Antibody variants against a transcriptional repressor

An aspartate in a loop of the target, a transcriptional repressor, lies within reach of both chains of an antibody Fv. Around it, the site offers further acidic side chains and exposed leucines and prolines. None of these antibodies has been made or assayed; structures and outcomes alike are computed.

Target sequence: MTDSKGVDAGLLQTRYRLTKQRAAILRALEDGAHLTAEAIHERVRAELPAVSLGTIYRTLDILRAIGLVQVFAHGGAARYEAALDKHHHLVCVACNEIVNVPAPQVAALALAIAQDNRYSGVDATLTVNGRCARCAGLARNGTGGD

Starting antibody: VH: QVQLQESGPGLVKPSETLSLTCTVSGFISNKYSYHWVRQAPGKGLEWLGVIYLSTYPIYNTPFTSRLTISVDTSKNQFSLKLSSVTAADTAVYYCARGPDSSLKHWGQGTLVTVSS VL: EIVLTQSPDFQSVTPKEKVTITCRASQSVKIKLHWYQQKPDQSPKLLINYAFLTASGIPSRFSGSGSGTDFTLTINSLEAEDAATYYCQQSESEPWTFGQGTKLEIK

Here is the predicted structure of the unmutated complex.
């Protein structure tokens, strides 16, 4: 049985060892993309034509475990994104648009809350659900006329 | 493919304000951060600052008193104003953007000369 | 402010050779280290994202490695069009900073 240092060292080595599949998935998620596993699979096949969807799921699980990918539920499906930078989400509940925002104020708030409760190693993620400007205008136009 | 284009006067007198505009062929959106970078002739790249639509701009330390970065989403433009310029501010000025902490899209650059 | 120091400042190289450029940060930038190529009279072009991710459309002869404070850009089998100046850039801490640049010339 490995000690805690052995397990930690293995995770660090995994975090920085990229296979062709892992790198291709991270490239598919560039530009703030929020994709289903199927959409990732389609993009990765451009580089790795023989890759299976099963391989995509297994590789996503590894990338999640080492902190390079995050997953969230949206529109009844799991969506994946690169977790290389800290960011937060604006989500339009009408059109399902997801926008990444840096919101540096969130880190300060999270630290204050953690200190009040004697937490350390703090990480916080904010999701703001609402209607984007377009859907707010479209919803009013659609219900009240044009 | 998005295009960024710098525009503004190529010559500015000392002590005056350098003013540049970057026009984005697509939409300015919260998906991206919008940056100014400059390069003095024969020198390296210098990051000036960034603006996010959801928060205030962040400036490189030497420029905090002289630099203003602003955005006009209705015109798909973001702008740079650098006050009290000297010859040391002569450079090619680039606008750039990225959806993450790197700069994926760059304008072609515009040379601004500070001279009497 | 995080200072990035590249090495070498300049290198004259023969086509088909392997070229290695280093970037050292004054404090850890984790993996938030990016590489750019700038050809004469052109804008910089992103080559490598987050130390090791080759940007879309970049030839496979370019690769990056490293984490923390020590980073490497590698060009396997150099081609004539690779004559350019290469910059590293960190985004772990604002202000973002660039290395001083490494100029490659082809013989």
């Amino acid at each position: 049985m490995t000690d805690s240092k052995g397990v930690d060292a293995g995770l660090l080595q995994t975090r920085y060892r990229l296979t062709k599949q892992r790198a291709a998935i991270l490239r598919a998620l560039e530009d703030g993309a929020h994709l289903t596993a199927e959409a990732i699979h389609e993009r990765v096949r451009a580089e790795l034509p023989a890759v299976s969807l099963g391989t995509i799921y297994r590789t996503l699980d590894i990338l999640r475990a080492i902190g390079l990918v995050q997953v969230f539920a949206h529109g009844g499906a799991a969506r994946y994104e690169a977790a290389l930078d800290k960011h937060h989400h604006l989500v339009c509940v009408a059109c399902n648009e997801i926008v990444n925002v840096p919101a540096p104020q969130v880190a300060a708030l999270a630290l204050a809350i953690a200190q009040d409760n004697r937490y350390s190693g703090v990480d916080a993620t904010l999701t703001v659900n609402g209607r984007c400007a377009r859907c707010a205008g479209l919803a009013r136009n659609g219900t009240g006329g044009d | 493919q998005v295009q960024l284009q710098e525009s503004g006067p190529g010559l500015v007198k000392p002590s005056e304000t350098l003013s540049l505009t970057c026009t984005v062929s697509g939409f300015i959106s919260n998906k991206y951060s919008y940056h100014w970078v400059r390069q003095a002739p024969g020198k390296g790249l210098e990051w000036l600052g960034v603006i996010y639509l959801s928060t205030y701009p962040i400036y490189n330390t030497p420029f905090t008193s002289r630099l203003t970065i602003s955005v006009d989403t209705s015109k798909n433009q973001f702008s740079l104003k650098l006050s009290s310029v000297t010859a040391a501010d002569t450079a090619v000025y680039y606008c750039a953007r990225g959806p993450d902490s790197s700069l994926k899209h760059w304008g072609q650059g515009t040379l601004v000369t500070v001279s009497s | 402010e995080i200072v990035l120091t590249q090495s070498p400042d300049f290198q004259s190289v023969t086509p088909k050779e392997k070229v290695t450029i280093t970037c050292r940060a004054s404090q850890s930038v984790k993996i938030k280290l990016h590489w750019y190529q700038q050809k004469p009279d052109q804008s910089p072009k992103l080559l490598i994202n987050y130390a090791f991710l080759t940007a879309s459309g970049i030839p496979s002869r370019f690769s990056g490695s490293g984490s923390g404070t020590d980073f490497t850009l590698t060009i396997n089998s150099l081609e004539a069009e690779d004559a350019a100046t290469y910059y590293c850039q960190q985004s772990e801490s604002e202000p973002w900073t660039f290395g001083q640049g490494t100029k490659l010339e082809i013989k």

Numbering is sequential along each chain. Antibody residues are marked heavy-chain or light-chain, and all others belong to the target. Each trial makes one mutation in the parent sequence, the best design up to that point.

If the light-chain tyrosine 50 to histidine variant were made, would it lose grip on the target? No, its predicted grip tightens, and the mutation is kept. Either ring at this CDR-L2 position rests against target Leu84 and Asp85 and hydrogen bonds to the aspartate, while light-chain Lys32 loses its salt bridge to Asp85 in the variant. The smaller ring may fit more comfortably, but the contacts do not explain the gain.

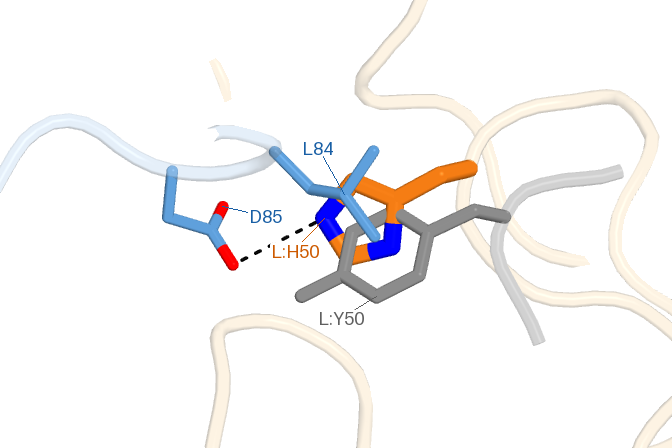
Light-chain tyrosine 50 (gray) to histidine (orange), with target Leu84 and Asp85 in blue. The close-ups each come from a single predicted structure, whose polar contacts are dashed; the description keeps to bonds found in a majority of the models.

Can you tell how binding shifts, if at all, with light-chain histidine 50 to arginine? It shifts sharply downward in the prediction, so histidine stays. Where histidine sits against Leu84 and Asp85, the arginine variant cannot be placed reliably on the target. Its charge should suit an aspartate, so the long, flexible side chain may simply be a poor fit.

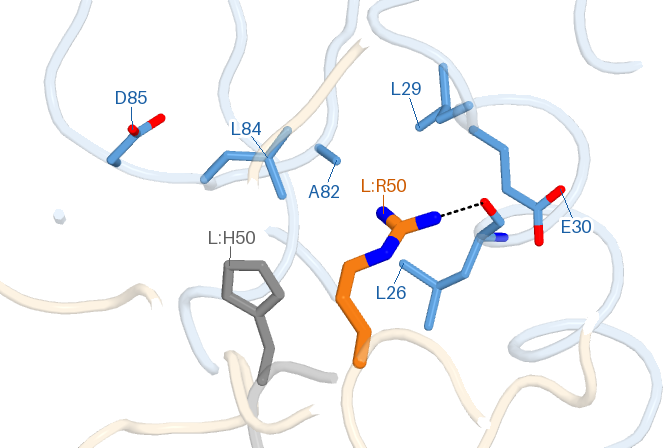
Light-chain histidine 50 to arginine, with target residues including Glu30, Leu84 and Asp85.

Does heavy-chain aspartate 100 to leucine raise binding? It doesn't; computed binding is about flat, and the parent sequence stands. Leucine removes a CDR-H3 negative charge from beside Asp85 and contacts Asp85 and His87. The antibody shifts, with light-chain Ser56 gaining a hydrogen bond to Glu30 and heavy-chain Ser101 losing its backbone hydrogen bond to Asp85. These changes may cancel.

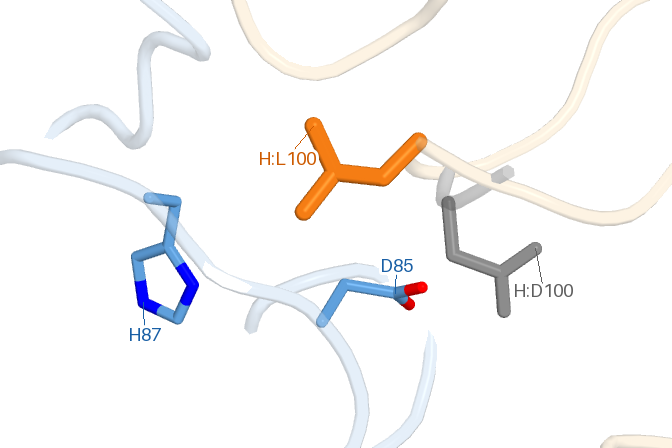
Heavy-chain aspartate 100 to leucine, with target Asp85 and His87.

Does light-chain alanine 55 to arginine tend to improve or spoil binding? It is predicted to improve it, and joins the parent sequence. Alanine makes no lasting contact from this CDR-L2 position, whereas arginine reaches the acidic loop and forms salt bridges with Glu30 and Asp31. As the antibody resettles, light-chain Thr54 gains a backbone hydrogen bond to Arg27, and light-chain Ser56 hydrogen bonds to Glu30. The added reach probably helps anchor this stretch.

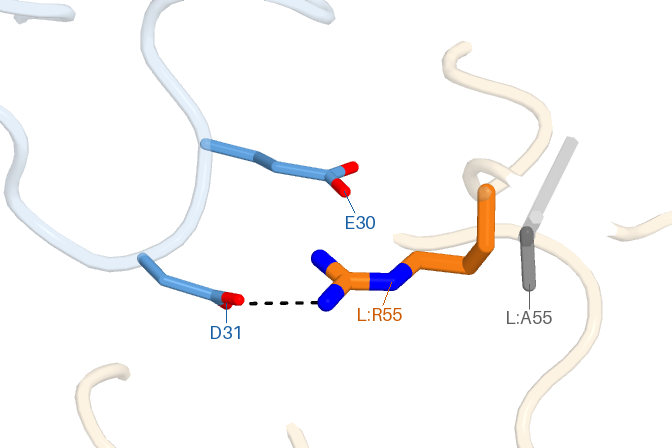
Light-chain alanine 55 to arginine, with target Glu30 and Asp31.

Does light-chain isoleucine 31 to tyrosine make this antibody a weaker binder? Yes, far weaker as modelled, and the mutation is dropped. The CDR-L1 isoleucine leans on target Tyr16, but its replacement finds no stable partner. The antibody moves, separating heavy-chain Lys31 from Val99 and light-chain Phe52 from Tyr16, which suggests the ring is too bulky here.

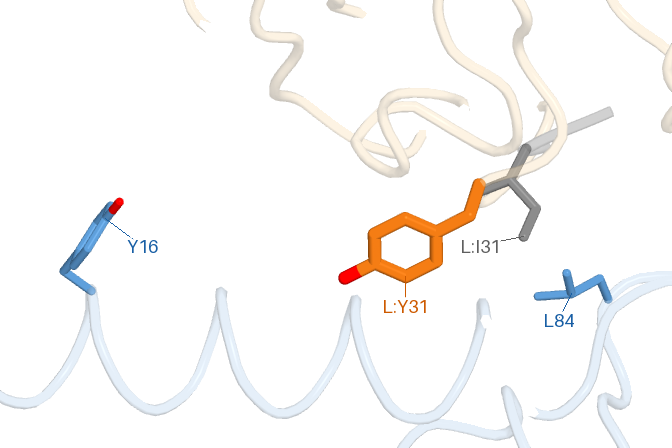
Light-chain isoleucine 31 to tyrosine, with target Tyr16 and Leu84.

Would heavy-chain proline 99 to tyrosine hurt the antibody's grip? No, binding is expected to hold about steady, and proline stays. Tyrosine keeps this CDR-H3 position's contact with Asp31, adds Gly32 and hydrogen bonds to Asn100. The accompanying shift costs other contacts, including the backbone hydrogen bond from heavy-chain Ser101 to Asp85, perhaps offsetting the gains.

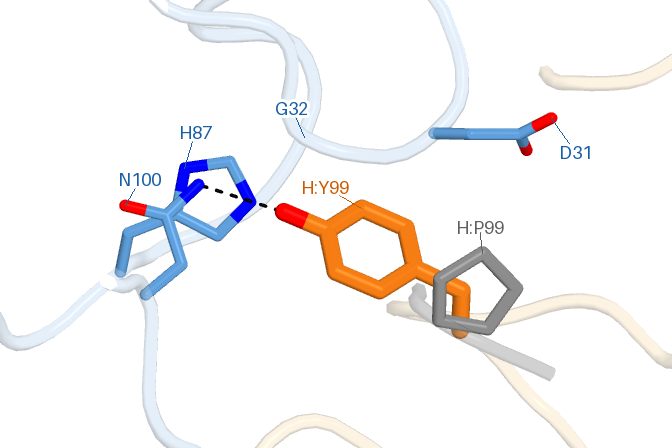
Heavy-chain proline 99 to tyrosine, with target Asp31, Gly32, His87 and Asn100.

If heavy-chain aspartate 100 to leucine were made with light-chain Arg55 now present, would the antibody lose grip? No, its predicted grip stays much the same, and the mutation is left out. Leucine replaces the like-charge pairing with packing against Asp85, His87 and Pro102. Again heavy-chain Ser101 loses its backbone hydrogen bond, and some light-chain contact with Leu68 and Leu84 goes too, so relieving the repulsion seems to carry a price.

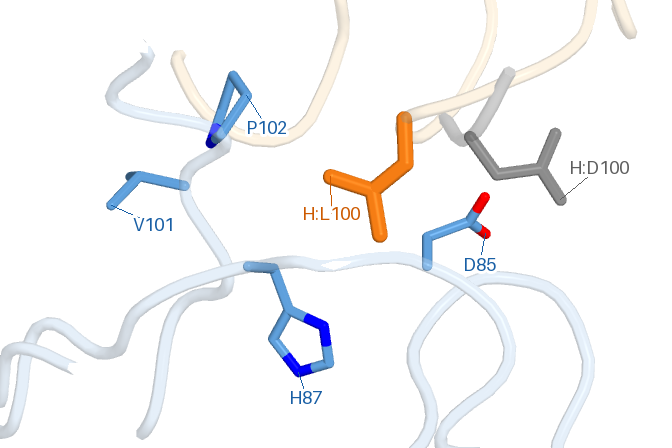
Heavy-chain aspartate 100 to leucine, with target Asp85, His87, Val101 and Pro102.

How does binding shift, if at all, with heavy-chain asparagine 30 to tryptophan? Computed binding shifts upward, and tryptophan is carried forward. In CDR-H1, asparagine only grazes Asn100, Val101 and Pro102, and tryptophan only grazes the latter two. The benefit may be indirect, since heavy-chain Tyr56 now lies against Pro104 and Gln105, and light-chain Ser56 against Arg27, although light-chain Phe52 leaves Leu68.

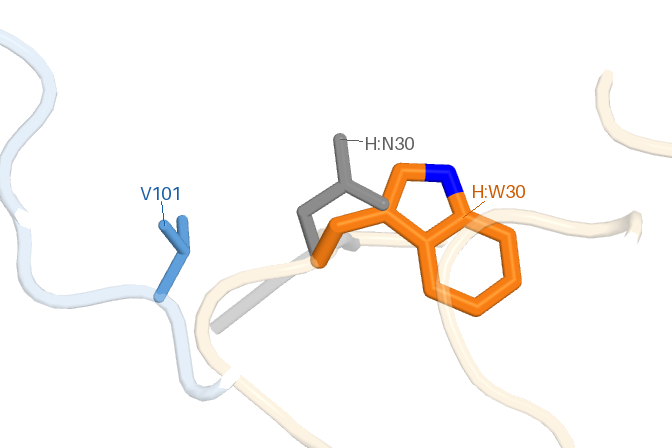
Heavy-chain asparagine 30 to tryptophan, with target Val101.

Does light-chain phenylalanine 52 to tyrosine raise binding? It doesn't; it lowers predicted binding, so phenylalanine remains. Both CDR-L2 rings touch Leu18, and tyrosine also reaches target Tyr16, while light-chain Ser56 comes away from Arg27. A hydroxyl may be costly to bury in these hydrophobic surroundings without a hydrogen-bond partner.

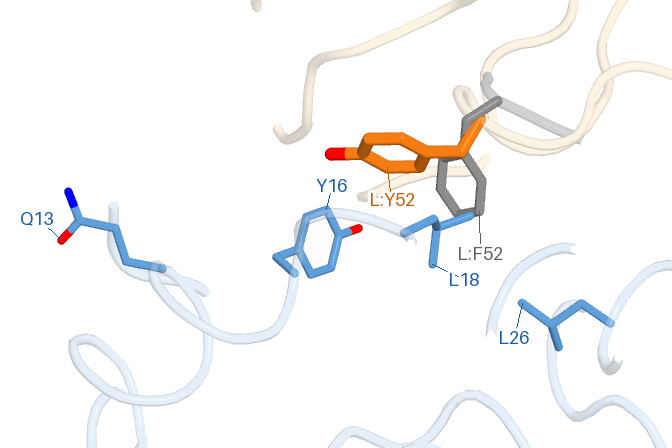
Light-chain phenylalanine 52 to tyrosine, with target Gln13, Tyr16, Leu18 and Leu26.

Does light-chain histidine 50 to isoleucine tend to improve or spoil binding? It is predicted to spoil it badly, and histidine is retained. Isoleucine still meets Leu84 but gives up both the packing and the hydrogen bond with Asp85, and the antibody shifts. Tyrosine and histidine each supply those contacts, so this position appears to need a ring that can donate a hydrogen bond.

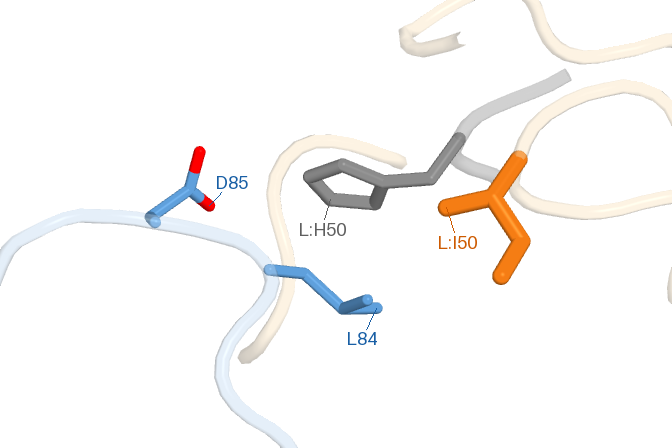
Light-chain histidine 50 to isoleucine, with target Leu84 and Asp85.

Does light-chain lysine 30 to asparagine make the antibody a weaker binder? No, modelled binding is essentially unchanged, and the parent sequence stands. Neither side chain holds a contact with the target from this CDR-L1 position, which probably explains the indifference. Light-chain Ser56 loses its packing against Arg27 here too, so that loss alone need not be costly.

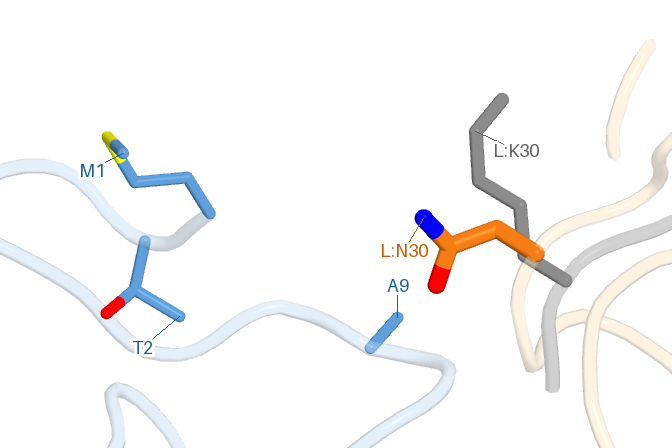
Light-chain lysine 30 to asparagine, with target Met1, Thr2 and Ala9.

Would light-chain arginine 55 to alanine hurt the antibody's grip? Yes, it is expected to weaken binding, so arginine stays. The salt bridges to Glu30 and Asp31 disappear, along with the backbone hydrogen bond from light-chain Thr54 to Arg27 and some heavy-chain packing against Val99 and Asp31. Alanine seems too short to engage the acidic loop.

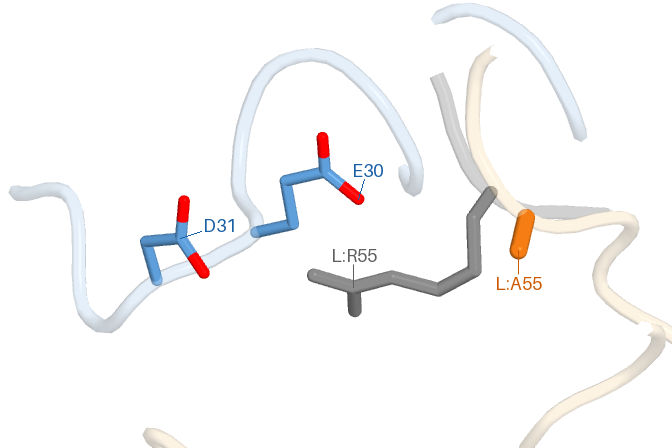
Light-chain arginine 55 to alanine, with target Glu30 and Asp31.

If the heavy-chain lysine 104 to serine variant were made, would it lose grip? Yes, its predicted grip loosens, and lysine is kept. This CDR-H3 lysine lies along Asp31 and forms a salt bridge with it, whereas serine scarcely reaches it. The loss of length and positive charge together is the likely cause.

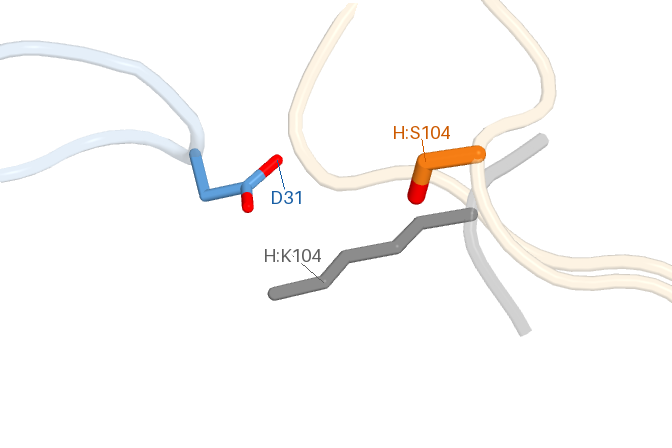
Heavy-chain lysine 104 to serine, with target Asp31.

Can you tell how binding shifts, if at all, with light-chain asparagine 49 to lysine? It shifts downward in the prediction, and the mutation is set aside. The framework asparagine just brushes Leu84, while lysine forms a salt bridge with Glu30. Despite new heavy-chain contacts with Leu90, Val101 and Gln105, light-chain Arg55 loses its bridges to Glu30 and Asp31. The two positive side chains may be competing for the same acidic patch.

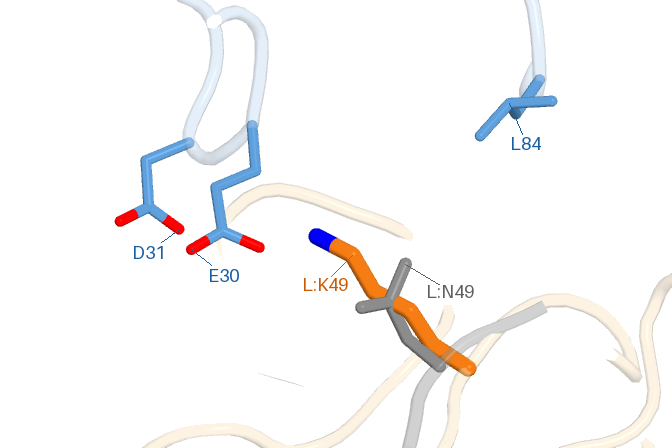
Light-chain asparagine 49 to lysine, with target Glu30, Asp31 and Leu84.

Does heavy-chain leucine 53 to tryptophan raise binding? It doesn't; computed binding is roughly flat, so leucine remains. The larger CDR-H2 side chain turns a glancing contact with Ala103 and Gln105 into closer packing, while light-chain Ser56 slips off Arg27. The contacts do not show why the extra packing brings no gain.

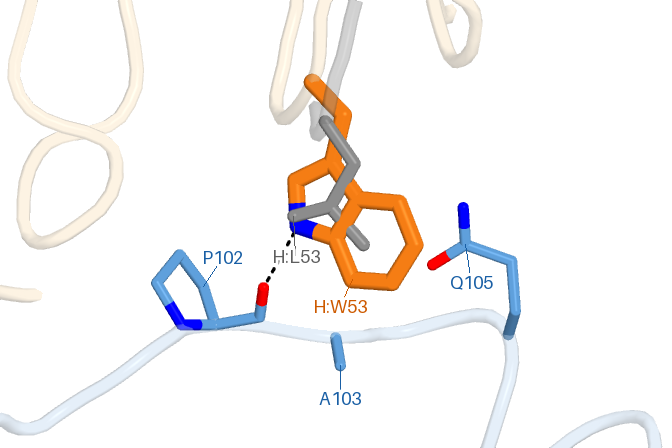
Heavy-chain leucine 53 to tryptophan, with target Pro102, Ala103 and Gln105.

Does light-chain arginine 55 to leucine tend to improve or spoil binding? It seems to do neither in the prediction, and the parent sequence keeps arginine. Leucine gives up the salt bridges to Glu30 and Asp31 but rests against Glu30, and heavy-chain Lys104 picks up a bridge to that glutamate. Since alanine fares worse here and leucine does not, reaching the loop may matter more than carrying a charge.

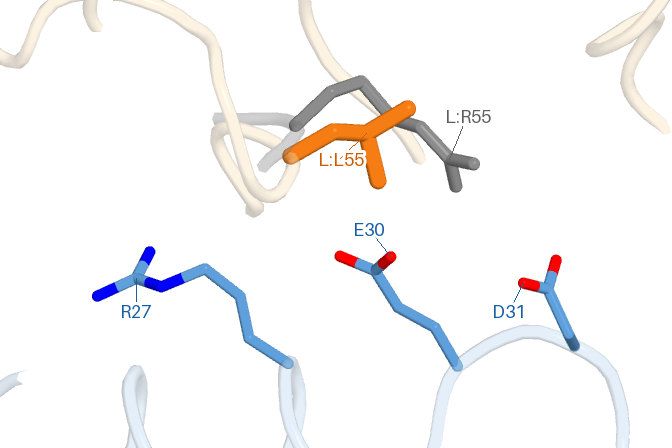
Light-chain arginine 55 to leucine, with target Arg27, Glu30 and Asp31.

The best design overall combines light-chain tyrosine 50 to histidine, light-chain alanine 55 to arginine and heavy-chain asparagine 30 to tryptophan. It is predicted to bind far better than the starting antibody, with moderate confidence in the modelled interface.

Final antibody: VH: QVQLQESGPGLVKPSETLSLTCTVSGFISWKYSYHWVRQAPGKGLEWLGVIYLSTYPIYNTPFTSRLTISVDTSKNQFSLKLSSVTAADTAVYYCARGPDSSLKHWGQGTLVTVSS VL: EIVLTQSPDFQSVTPKEKVTITCRASQSVKIKLHWYQQKPDQSPKLLINHAFLTRSGIPSRFSGSGSGTDFTLTINSLEAEDAATYYCQQSESEPWTFGQGTKLEIK

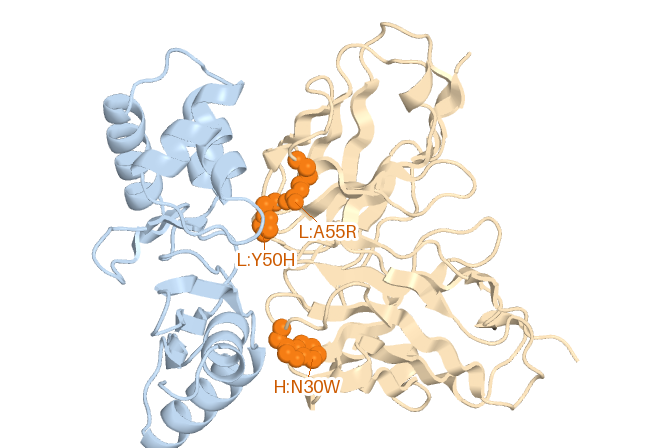
The final complex, with the target in pale blue, the antibody in pale orange and side chains that differ from the start as orange spheres.

The predictions favor a binder that holds the target's acidic loops through CDR-L2 and CDR-H3. At Leu84 and Asp85, they favor a hydrogen-bonding ring at light-chain position 50, histidine ahead of tyrosine, with heavy-chain Ser101 also bonding to the aspartate. At Glu30 and Asp31, they favor lysine at heavy-chain position 104 and a side chain with enough reach, arginine or leucine, at light-chain position 55. Toward Tyr16 and Leu18, they prefer the nonpolar light-chain Ile31 and Phe52. Heavy-chain Tyr52 and Tyr56 cover the stretch from Pro102 to Gln105, apparently helped by tryptophan at heavy-chain position 30.

In the light chain, the predictions argue against arginine or isoleucine at position 50, tyrosine at 31 or 52, alanine at 55 and lysine at 49; in the heavy chain, against serine at 104. Extra packing at heavy-chain positions 53, 99 and 100 brings no predicted gain, so each new contact is best weighed against what the rest of the interface gives up.